Residue-by-residue notes on a nanobody against an Apea-like HEPN domain protein from Bacteroides

The target is an Apea-like HEPN domain-containing protein from Bacteroides, and the sequence below may be only one domain of it. The binder is a nanobody, a single antibody domain that reaches its target mostly through three loops, CDR1, CDR2 and CDR3. Both chains are numbered sequentially as shown, so the nanobody numbers don't follow an antibody scheme.

Target sequence: MCNTMQWINRKFSANLTAEAYNILADFLLLWNLFEDRLFENNFTIEKAEHYVNDYIGRFNPDVCNRVFKYFKKRYTDIELGTVSYPLLFEKLNFRANDRKGFVQNMLATESPSLGNKILASIIIIFRYRNNLFHGLKDVTQINDQQSNFVTANKMLRMFIETNIP

Starting binder sequence: EVQLVESGGGTVQPGGSLRLSCEVSGTHFVILEAGWDRQAPGKQRELVATIRDTGRTKYADSVKGRFAISRDKDKNTVYLEMNNLKPEDTAVYYCDVEWANYVTLKWATSWGQGTQVTVSS

Predicted complex (target, then binder):
């Protein structure tokens, strides 16, 4: 018997591991639940901003700060007080209405508000989802992507928890 | 939970080389960042080197050009190559790992018990 992961690895000469497969499967399920339960299956950055503002007190600051720190470390380099953005940031493939400038500014800010950390983080995660579904991310080459999706999964699960009665 | 096993320490003459290893074991984990700290007798613990999940490295000024940190993702092992060792490098070296469980989504930092490096003539 050849399961889907084994089939992909054979047909595309890939090395997808069970760990990466499971992490990606969790991401897909968590994004679906997140969008369905919080945004009626219609996520927009504007809706996310309003949700964060309305429910800020329900968010776990430790989780939010850790997630934001992960993205800051991944997507900025700081040399002698100067912030730059490595090529990894451009691979997020921001579209015109995805608030690229806002995300850049928050990643460069020394102490953003908790709400801004959350919003910048979920916008990055939205880019992960879009890149995965629109063919801009090759699923057969996920070696450095496991940490991204584990981080995303932690944030998505916390978001869902803010909306549980 | 993860467990860290450091190895590769020992006694060496000045100018010598050692390779430290930190093997990380556990279930369902991903390493987010790893590094080495050291503590000499009577001194405060100091950062020696770090390596991020992107492969980017950072070093303390006192070891730049002499030490190299690396990792083997397949073996979940972090290495510190130490070259041109000096008496002032004598310390207990600790591996540290920031990790996450990808099933439970628990995040934590774990530290090894340390391995002694002694540089003496």
């Amino acid at each position: 018997m050849c399961n889907t992961m084994q089939w992909i690895n054979r047909k595309f000469s890939a090395n997808l591991t069970a760990e990466a497969y499971n992490i990606l499967a969790d991401f897909l399920l968590l994004w679906n639940l997140f969008e369905d339960r919080l945004f009626e299956n219609n996520f927009t950055i504007e809706k996310a901003e309003h949700y964060v503002n309305d429910y800020i007190g329900r968010f776990n600051p430790d989780v939010c700060n850790r997630v934001f720190k992960y993205f800051k470390k991944r997507y900025t380099d700081i040399e002698l007080g100067t912030v730059s953005y490595p090529l990894l940031f451009e691979k997020l493939n921001f579209r015109a209405n995805d608030r690229k400038g806002f995300v850049q500014n928050m990643l460069a800010t020394e102490s953003p508000s908790l709400g801004n950390k959350i919003l910048a983080s979920i916008i990055i995660i939205f880019r992960y989802r879009n890149n995965l579904f629109h063919g801009l991310k090759d699923v057969t080459q996920i070696n450095d992507q496991q940490s991204n999706f584990v981080t995303a999964n932690k944030m998505l699960r916390m978001f869902i928890e803010t909306n549980i009665p | 939970e993860v467990q860290l096993v450091e190895s590769g320490g020992g006694t060496v003459q000045p100018g010598g080389s050692l390779r430290l290893s930190c093997e990380v074991s556990g279930t369902h984990f991903v390493i987010l960042e790893a590094g080495w700290d050291r503590q000499a007798p009577g001194k405060q613990r100091e950062l020696v080197a770090t390596i991020r999940d992107t492969g980017r490295t950072k070093y303390a000024d006192s070891v730049k050009g002499r030490f190299a940190i690396s990792r083997d993702k397949d073996k979940n092992t972090v290495y510190l190559e130490m070259n041109n060792l000096k008496p002032e490098d004598t310390a207990v070296y600790y591996c540290d790992v920031e990790w996450a469980n990808y099933v439970t989504l628990k995040w934590a930092t774990s530290w090894g018990q340390g391995t002694q490096v002694t540089v003496s003539s």

The site is mostly helical and rich in positive charge: target residues Arg66, Lys73, Arg74, Lys154 and Arg157 all lie in it. Between them are greasier or aromatic patches (Ile23, Val67, Tyr70, Leu88, Val150), polar Ser147, and a few acids, including Glu19, Asp77 and Asp144. In the starting model, binder CDR1 sits over target Ser147 and Lys73, CDR2 runs along Lys73, Arg74, Asp77 and Leu88, and CDR3 covers the rest.

All the poses are models, and every change in binding was judged by a structure prediction model's view of the interface, never at the bench. Each step below edits the parent, meaning the best design so far.

1. The first edit was Thr54Asp, in CDR2. The old threonine lay against target Arg74 and Leu88. With Thr54Asp, the binder was predicted to hold the target more firmly, so this design became the parent. Asp54 still rested on Leu88, while binder Arg56 gained side-chain hydrogen bonds to the backbone of target Lys73 and Arg74. A likely reason is that a negative charge suits this strongly basic part of the target.

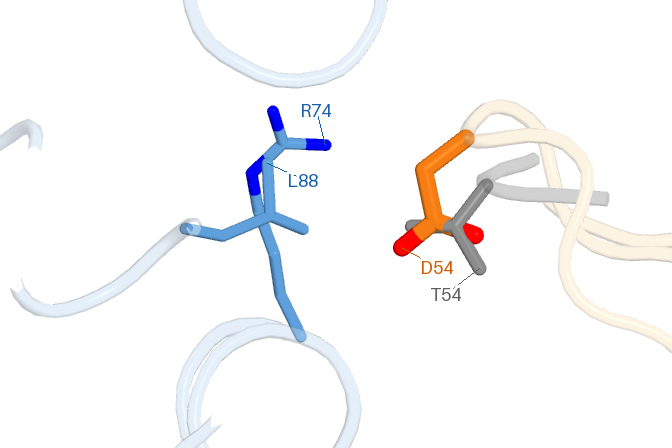
Close-up of Thr54Asp, with the old side chain in gray, the new one in orange and target residues Arg74 and Leu88 in blue. These views use one predicted model apiece and draw its polar contacts as dashes; some don't hold up in repeat predictions, and the text doesn't count them.

2. Next came Asp53Gly, one position earlier in CDR2. Asp53 had hydrogen-bonded to target Ser147 and lain against it. The predicted consequence of Asp53Gly for complex formation was a loss, and the parent stayed. Gly53 only grazed Ser147, and Arg56 lost its bond to the backbone of Lys73, although binder Trp107 picked up contact with target Lys154. Glycine has no side chain to offer Ser147, which probably explains the drop.

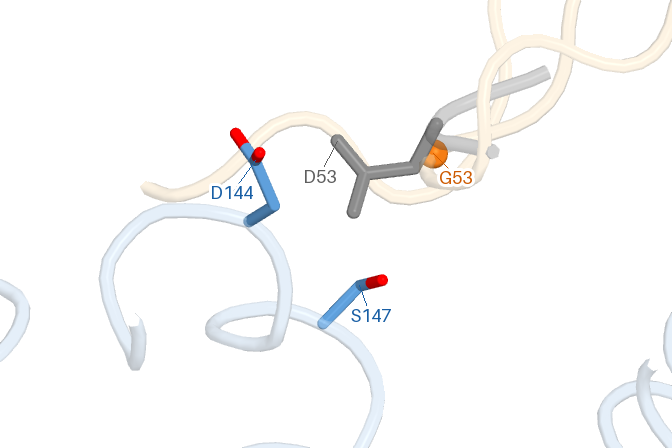
Close-up of Asp53Gly beside target residues Asp144 and Ser147.

3. Glu98Asp, in CDR3, swapped one acid for a shorter one. Glu98 had only brushed target Arg66. Glu98Asp was expected to leave the complex about as strong as before, and the parent stayed. Asp98 had no steady contact with the target. Trp107 gained contact with Lys154, while binder Val30 lost its contact with Ser147. The old residue was doing little here, so there was probably little to lose.

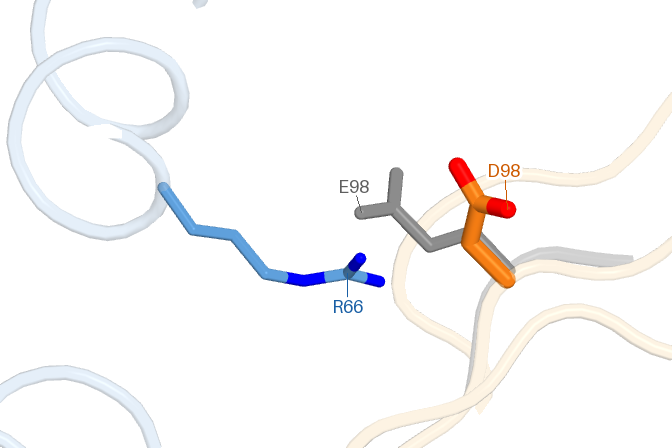
Close-up of Glu98Asp beside target residue Arg66.

4. This step paired Glu33Asp in CDR1 with Leu105Ile in CDR3. Glu33 had formed a salt bridge with target Lys73. Leu105 had lain against Asn153, Lys154 and Arg157, with its backbone hydrogen-bonded to Lys154. Together, Glu33Asp + Leu105Ile made predicted binding much weaker, and the parent stayed. Asp33 kept the salt bridge, and Ile105 kept the backbone bond but lost Asn153. Val30 also came away from Ser147, while Trp107 reached Lys154. These modest shifts don't fully explain so large a drop, and the pair can't be separated here.

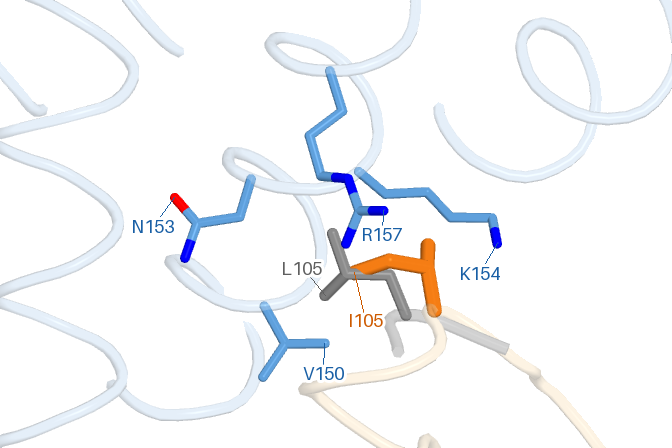
Close-up of Leu105Ile beside target residues Val150, Asn153, Lys154 and Arg157.

5. Three edits came together: Glu33Ala, Leu105Gln and Ala108Glu. Glu33 and Leu105 had the contacts just described, and Ala108 in CDR3 only grazed target Arg66. Put simply, Glu33Ala + Leu105Gln + Ala108Glu was predicted to make this binder stick to the target far less tightly, and the parent stayed. Ala33 touched nothing steadily, Gln105 lost Asn153 but kept its backbone bond, and Glu108 still only grazed Arg66. Losing the negative charge opposite Lys73 is a plausible contributor, though no single edit can be blamed.

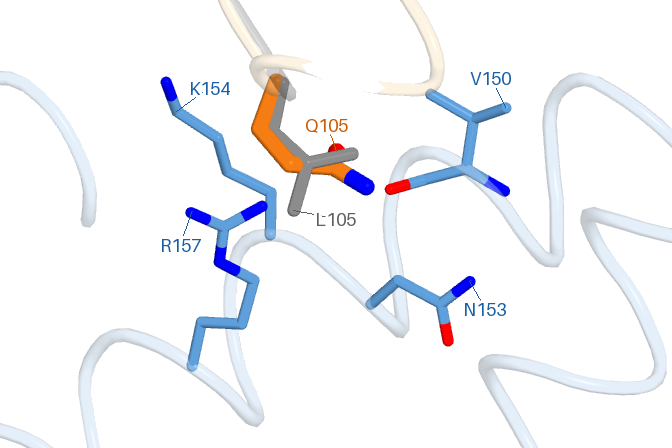
Close-up of Leu105Gln beside target residues Val150, Asn153, Lys154 and Arg157.

6. Asp53Ser returned to the CDR2 position that hydrogen-bonds to and rests on target Ser147. The Asp53Ser variant's predicted grip on the target was about as tight as before, and the parent stayed. Ser53 kept the hydrogen bond but lost the closer packing, and Trp107 gained contact with Lys154. A small polar group seems to be enough to serve Ser147, with no charge required.

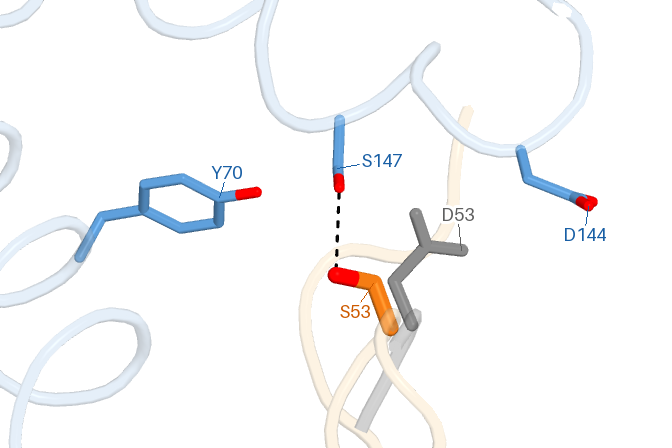
Close-up of Asp53Ser beside target residues Tyr70, Asp144 and Ser147.

7. Asp53Ser came back, now with Thr104Leu and Leu105Ser in CDR3. Thr104 had made a backbone hydrogen bond to target Arg157, next to Leu105's contacts with Asn153, Lys154 and Arg157. With Asp53Ser + Thr104Leu + Leu105Ser, the binder was predicted to hold the target less firmly, and the parent stayed. Ser53 bonded to both Tyr70 and Ser147. Leu104 lost its contact, and Ser105 added a hydrogen bond to Lys154 but rested only on Arg157. Since Asp53Ser alone changed little, the loss probably comes from 104, 105 or both.

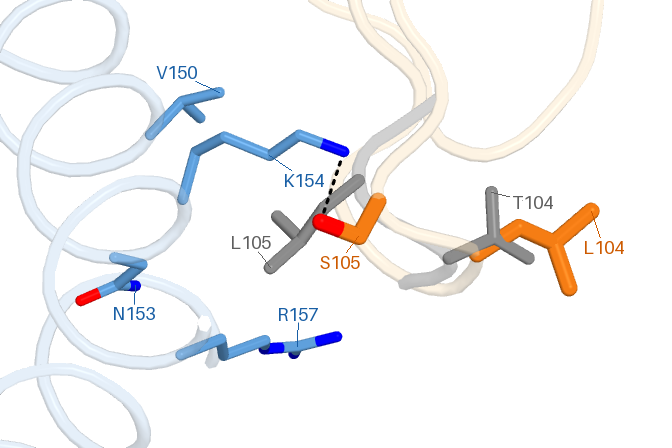
Close-up of Thr104Leu and Leu105Ser beside target residues Val150, Asn153, Lys154 and Arg157.

8. Trp107Thr changed a large CDR3 side chain that had covered target Arg66, Val67 and Thr151. The predicted consequence of Trp107Thr for complex formation was a large loss, and the parent stayed. Thr107 did no more than graze Lys154. Threonine is far smaller and has no aromatic ring, so it probably can't cover the surface that tryptophan did.

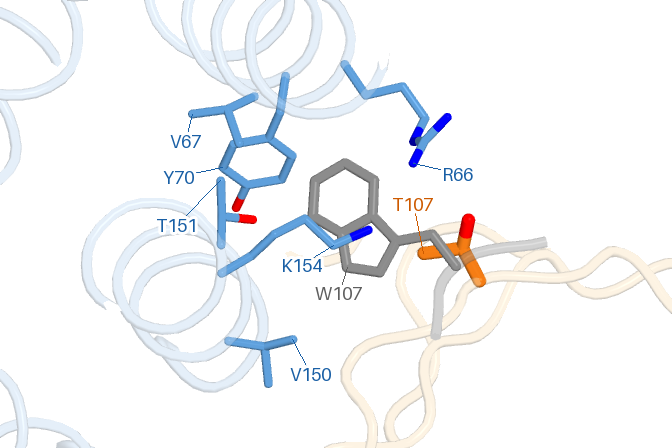
Close-up of Trp107Thr beside target residues Arg66, Val67, Tyr70, Val150, Thr151 and Lys154.

9. Here Leu32Met in CDR1, Asp53Thr in CDR2 and Lys106Glu in CDR3 were made together. Leu32 had rested on target Ser147, Asp53 had bonded to and rested on the same serine, and Lys106 had touched nothing steadily. Leu32Met + Asp53Thr + Lys106Glu was expected to strengthen the complex, and this design became the parent. Met32 reached Tyr70 as well as Ser147, Thr53 kept both of Asp53's contacts, and Glu106 still had no steady contact. Methionine's longer, flexible side chain may help, but the three edits weren't tested apart.

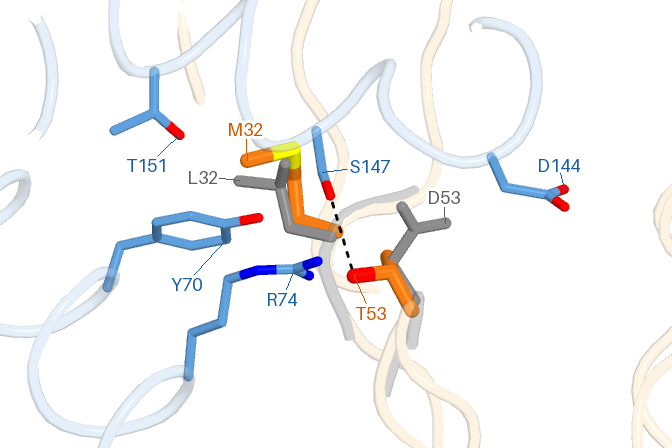
Close-up of Leu32Met and Asp53Thr beside target residues Tyr70, Arg74, Asp144, Ser147 and Thr151.

10. Met32Ile + Thr53Ser revisited two of those positions. Met32 lay against target Tyr70 and Ser147, and Thr53 both bonded to Ser147 and rested on it. Met32Ile + Thr53Ser made predicted binding essentially no different, and the parent stayed. Ile32 kept both of Met32's neighbors, and Ser53 kept the hydrogen bond but not the packing. The replacements are close in character to the originals, which probably explains the flat result.

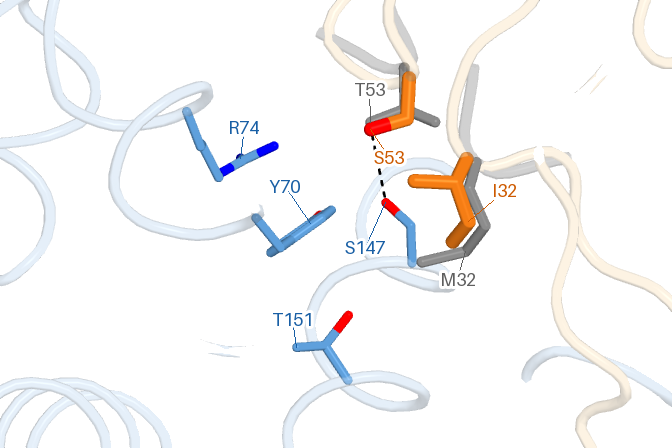
Close-up of Met32Ile and Thr53Ser beside target residues Tyr70, Arg74, Ser147 and Thr151.

11. This step combined Val30Phe in CDR1 with Tyr102Leu and Val103Glu in CDR3. In the parent, Val30 lay against target Gln146, Ser147 and Val150, Tyr102 against Glu19 and Ile23, and Val103 only brushed Arg157. Put simply, Val30Phe + Tyr102Leu + Val103Glu was predicted to make this binder stick far less tightly, and the parent stayed. Phe30 moved to Tyr70 and Ser147, Leu102 merely skimmed Glu19, Ile23 and Val150, and Glu103 skimmed Lys154. Met32 and Thr53 lost their packing on Ser147. Glu33 now rested on Lys73, and binder Arg52 and Lys58 gained side-chain bonds to the backbone of target Thr76 and Ile78. Extra bulk at 30 and a lost aromatic ring at 102 could both matter, but the step can't divide the blame.

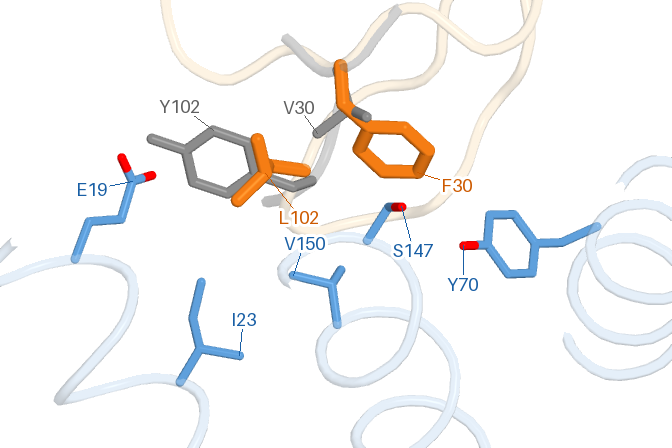
Close-up of Val30Phe and Tyr102Leu, the old binder laid onto the new pose, beside target residues Glu19, Ile23, Tyr70, Ser147 and Val150.

12. Phe29Leu in CDR1 and Thr109Asp in CDR3 were both at positions with no steady target contact. The Phe29Leu + Thr109Asp variant's predicted grip on the target was tighter than before, and this design became the parent. Asp109 formed a salt bridge with target Arg66, while Leu29 still touched nothing steadily. Met32 reached Val150, and Trp107 gained Tyr70 and Lys154, though Val30 lost Gln146. The new opposite charge facing Arg66 is the likeliest reason, but Phe29Leu wasn't tested separately.

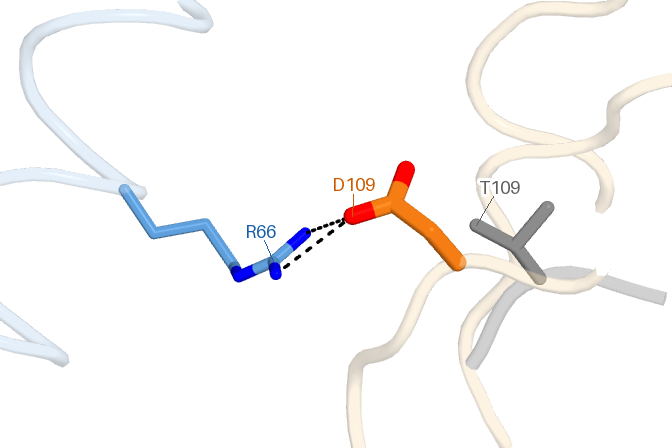
Close-up of Thr109Asp beside target residue Arg66.

13. Three edits followed: Arg52Trp in CDR2, with Glu98Asp and Trp107Tyr in CDR3. Arg52 had rested on target Lys73 and bonded to its backbone. Glu98 now had a salt bridge with Arg66, and Trp107 covered Arg66, Val67, Tyr70, Thr151 and Lys154. With Arg52Trp + Glu98Asp + Trp107Tyr, the binder was predicted to hold the target far less firmly, and the parent stayed. Trp52 lay against Tyr70, Lys73 and Arg74, and Asp98 lost the salt bridge. Tyr107 covered Arg66, Val150 and Lys154 and bonded to the backbone of Val150 and Thr151. Arg56 also came to rest on Arg74, and Met32 lost Val150. Tyrosine's smaller ring may cover less than tryptophan's, but the three effects are tangled together.

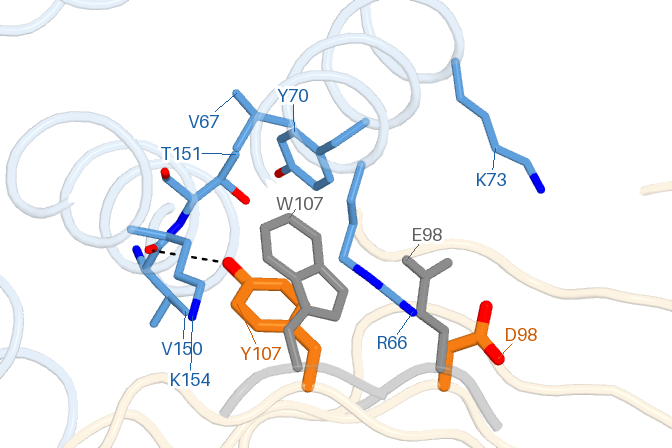
Close-up of Glu98Asp and Trp107Tyr beside target residues Arg66, Val67, Tyr70, Lys73, Val150, Thr151 and Lys154.

14. Arg56Thr in CDR2 was joined by Leu105Pro in CDR3. Arg56 had a salt bridge with target Asp77 and side-chain bonds to the backbone of Lys73, Arg74 and Thr76. Leu105 still had its contacts with Asn153, Lys154 and Arg157. The predicted consequence of Arg56Thr + Leu105Pro for complex formation was a loss, and the parent stayed. Thr56 touched nothing steadily, and Pro105 only skimmed Lys154. Binder Asn101, Thr104 and Glu106 gained backbone bonds to Lys154, but Thr104 lost Arg157 and Trp107 lost Tyr70. Threonine has no positive charge to pair with Asp77, a probable part of the cost, with the share due to proline unknown.

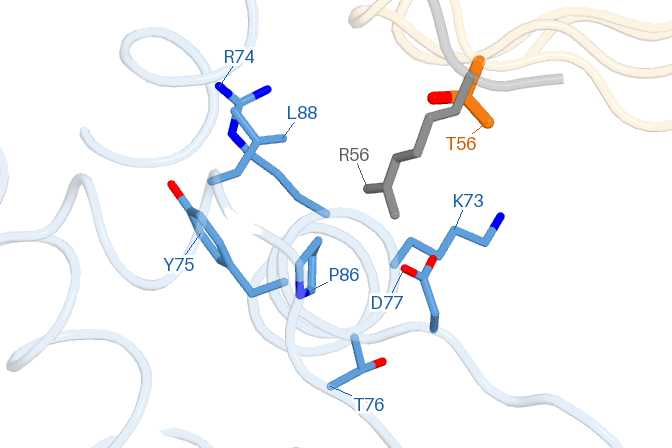
Close-up of Arg56Thr beside target residues Lys73, Arg74, Tyr75, Thr76, Asp77, Pro86 and Leu88.

15. Leu105Ile was now tried alone, against that same leucine and its three target neighbors. Leu105Ile was expected to weaken the complex, and the parent stayed. Ile105 kept the backbone bond to Lys154 and its contact with Lys154 and Arg157, but lost Asn153. Thr104's backbone bond to Arg157 went too. The two side chains are equally greasy and differ only in shape, so shape is the likely issue.

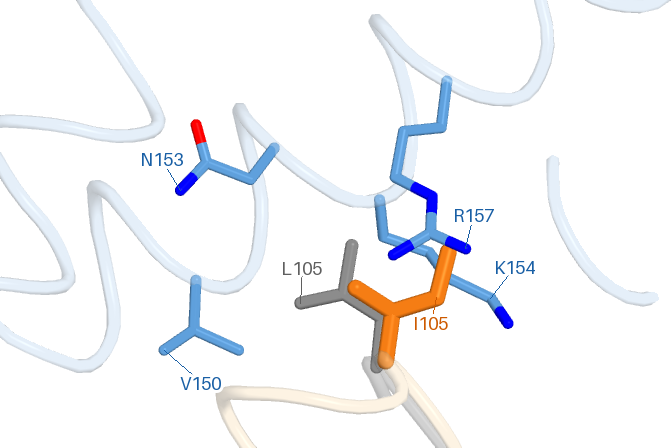
Close-up of Leu105Ile, made alone, beside target residues Val150, Asn153, Lys154 and Arg157.

16. Val30Arg put a long, charged side chain in CDR1 where valine had rested on target Ser147 and Val150. Val30Arg made predicted binding weaker, and the parent stayed. Arg30 gained a salt bridge with Glu19 and a hydrogen bond to Gln146, and lay against Gln146 and Ser147. Arg56 also came to rest on Arg74. In exchange, Met32 lost Val150, Thr53 lost its bond to Ser147, and binder Lys73 lost its salt bridge with target Asp144. The new polar contacts probably didn't repay the neighboring ones that were disturbed.

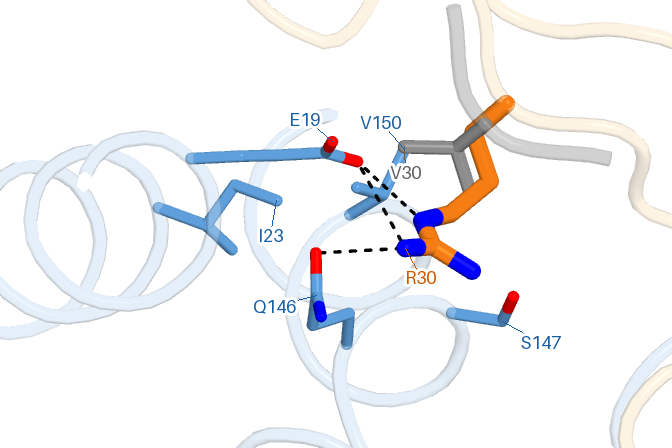
Close-up of Val30Arg beside target residues Glu19, Ile23, Gln146, Ser147 and Val150.

17. Glu33Tyr, Asp54Phe and Thr104Gly touched all three loops. Glu33 had rested on target Lys73 and formed a salt bridge with it, Asp54 had lain against Leu88, and Thr104 had its backbone bond to Arg157. Put simply, Glu33Tyr + Asp54Phe + Thr104Gly was predicted to make this binder stick far less tightly, and the parent stayed. Tyr33 only grazed Lys73, Phe54 shifted onto Tyr70, Lys73 and Arg74, and Gly104's backbone bonded to Lys154 instead. Asn101 and Glu106 gained backbone bonds to Lys154, and Tyr102 reached Val150. Val30 lost Ser147, Arg52 its bond to the backbone of Lys73, and Arg56 its salt bridge with Asp77. Removing two acids from a basic surface probably hurt, though the edits can't be ranked.

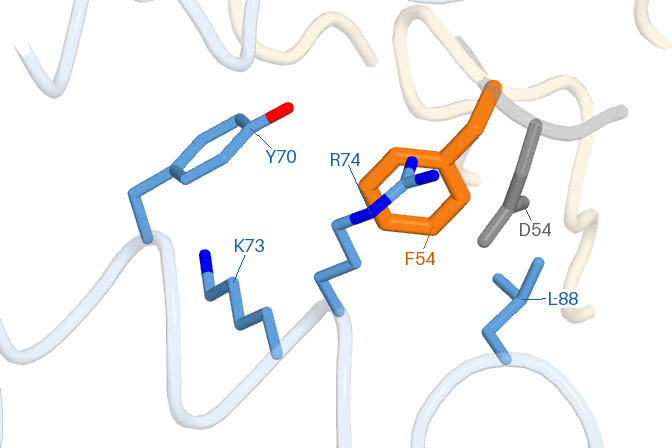
Close-up of Asp54Phe beside target residues Tyr70, Lys73, Arg74 and Leu88.

18. Ala100Asp placed an acid in CDR3 where alanine had only skimmed target Val150. The Ala100Asp variant's predicted grip on the target was looser than before, and the parent stayed. Asp100 formed salt bridges with Arg66 and Lys154 and rested on Val150. Glu98, however, switched from Arg66 to Lys69, Leu105 lost Lys154, and Trp107 traded Tyr70 for Asp62. Trp99 also gained a backbone bond to Arg66. The likely reason is that the new acid competed for partners already in use.

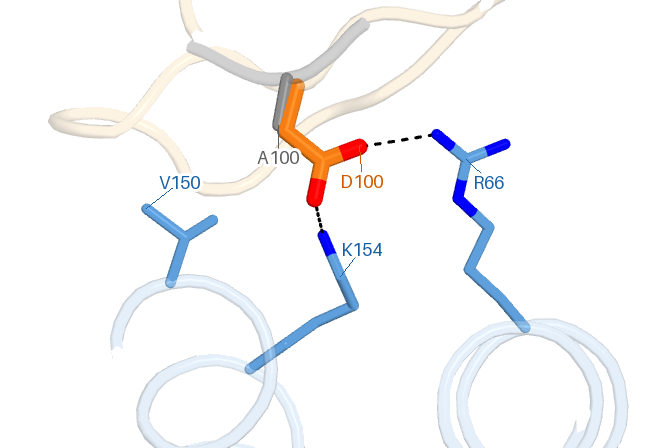
Close-up of Ala100Asp beside target residues Arg66, Val150 and Lys154.

The overall best is therefore the design from step 12, which carries Phe29Leu, Leu32Met, Asp53Thr, Thr54Asp, Lys106Glu and Thr109Asp relative to the start. It is predicted to bind far better than the starting design, with a confidently modelled interface.

Final binder sequence: EVQLVESGGGTVQPGGSLRLSCEVSGTHLVIMEAGWDRQAPGKQRELVATIRTDGRTKYADSVKGRFAISRDKDKNTVYLEMNNLKPEDTAVYYCDVEWANYVTLEWADSWGQGTQVTVSS

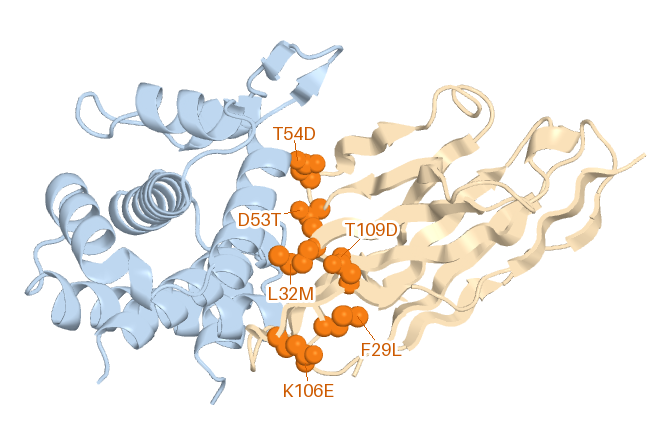
The whole final complex, with the target in pale blue, the binder in pale orange and the side chains that differ from the start as orange spheres.

What this target wants, as far as the predictions go, is a binder that answers its positive charge without disturbing a well-packed CDR3. The clearest position is 107, where they favor tryptophan: threonine alone was far worse, and tyrosine was part of a far worse combination. Position 105 favors leucine, since even isoleucine alone cost binding, and glutamine, serine and proline all appeared in losing combinations.

Acids are favored where they meet a free basic residue: Asp54 beside the Lys73 and Arg74 stretch, probably Asp109 opposite Arg66, and probably Glu33 opposite Lys73. More acid isn't automatically better, as Ala100Asp showed. Arg56 appears to be worth keeping for Asp77, though it was only replaced alongside Leu105.

Position 53 favors a small side chain that can hydrogen-bond to Ser147. Serine, threonine and aspartate all served, while glycine did not. Position 32 accepts a medium-sized greasy residue such as methionine or isoleucine. Position 30 favors a compact greasy one: arginine was worse, and phenylalanine was in a far worse set. Tyr102 is best left alone until it has been tested by itself.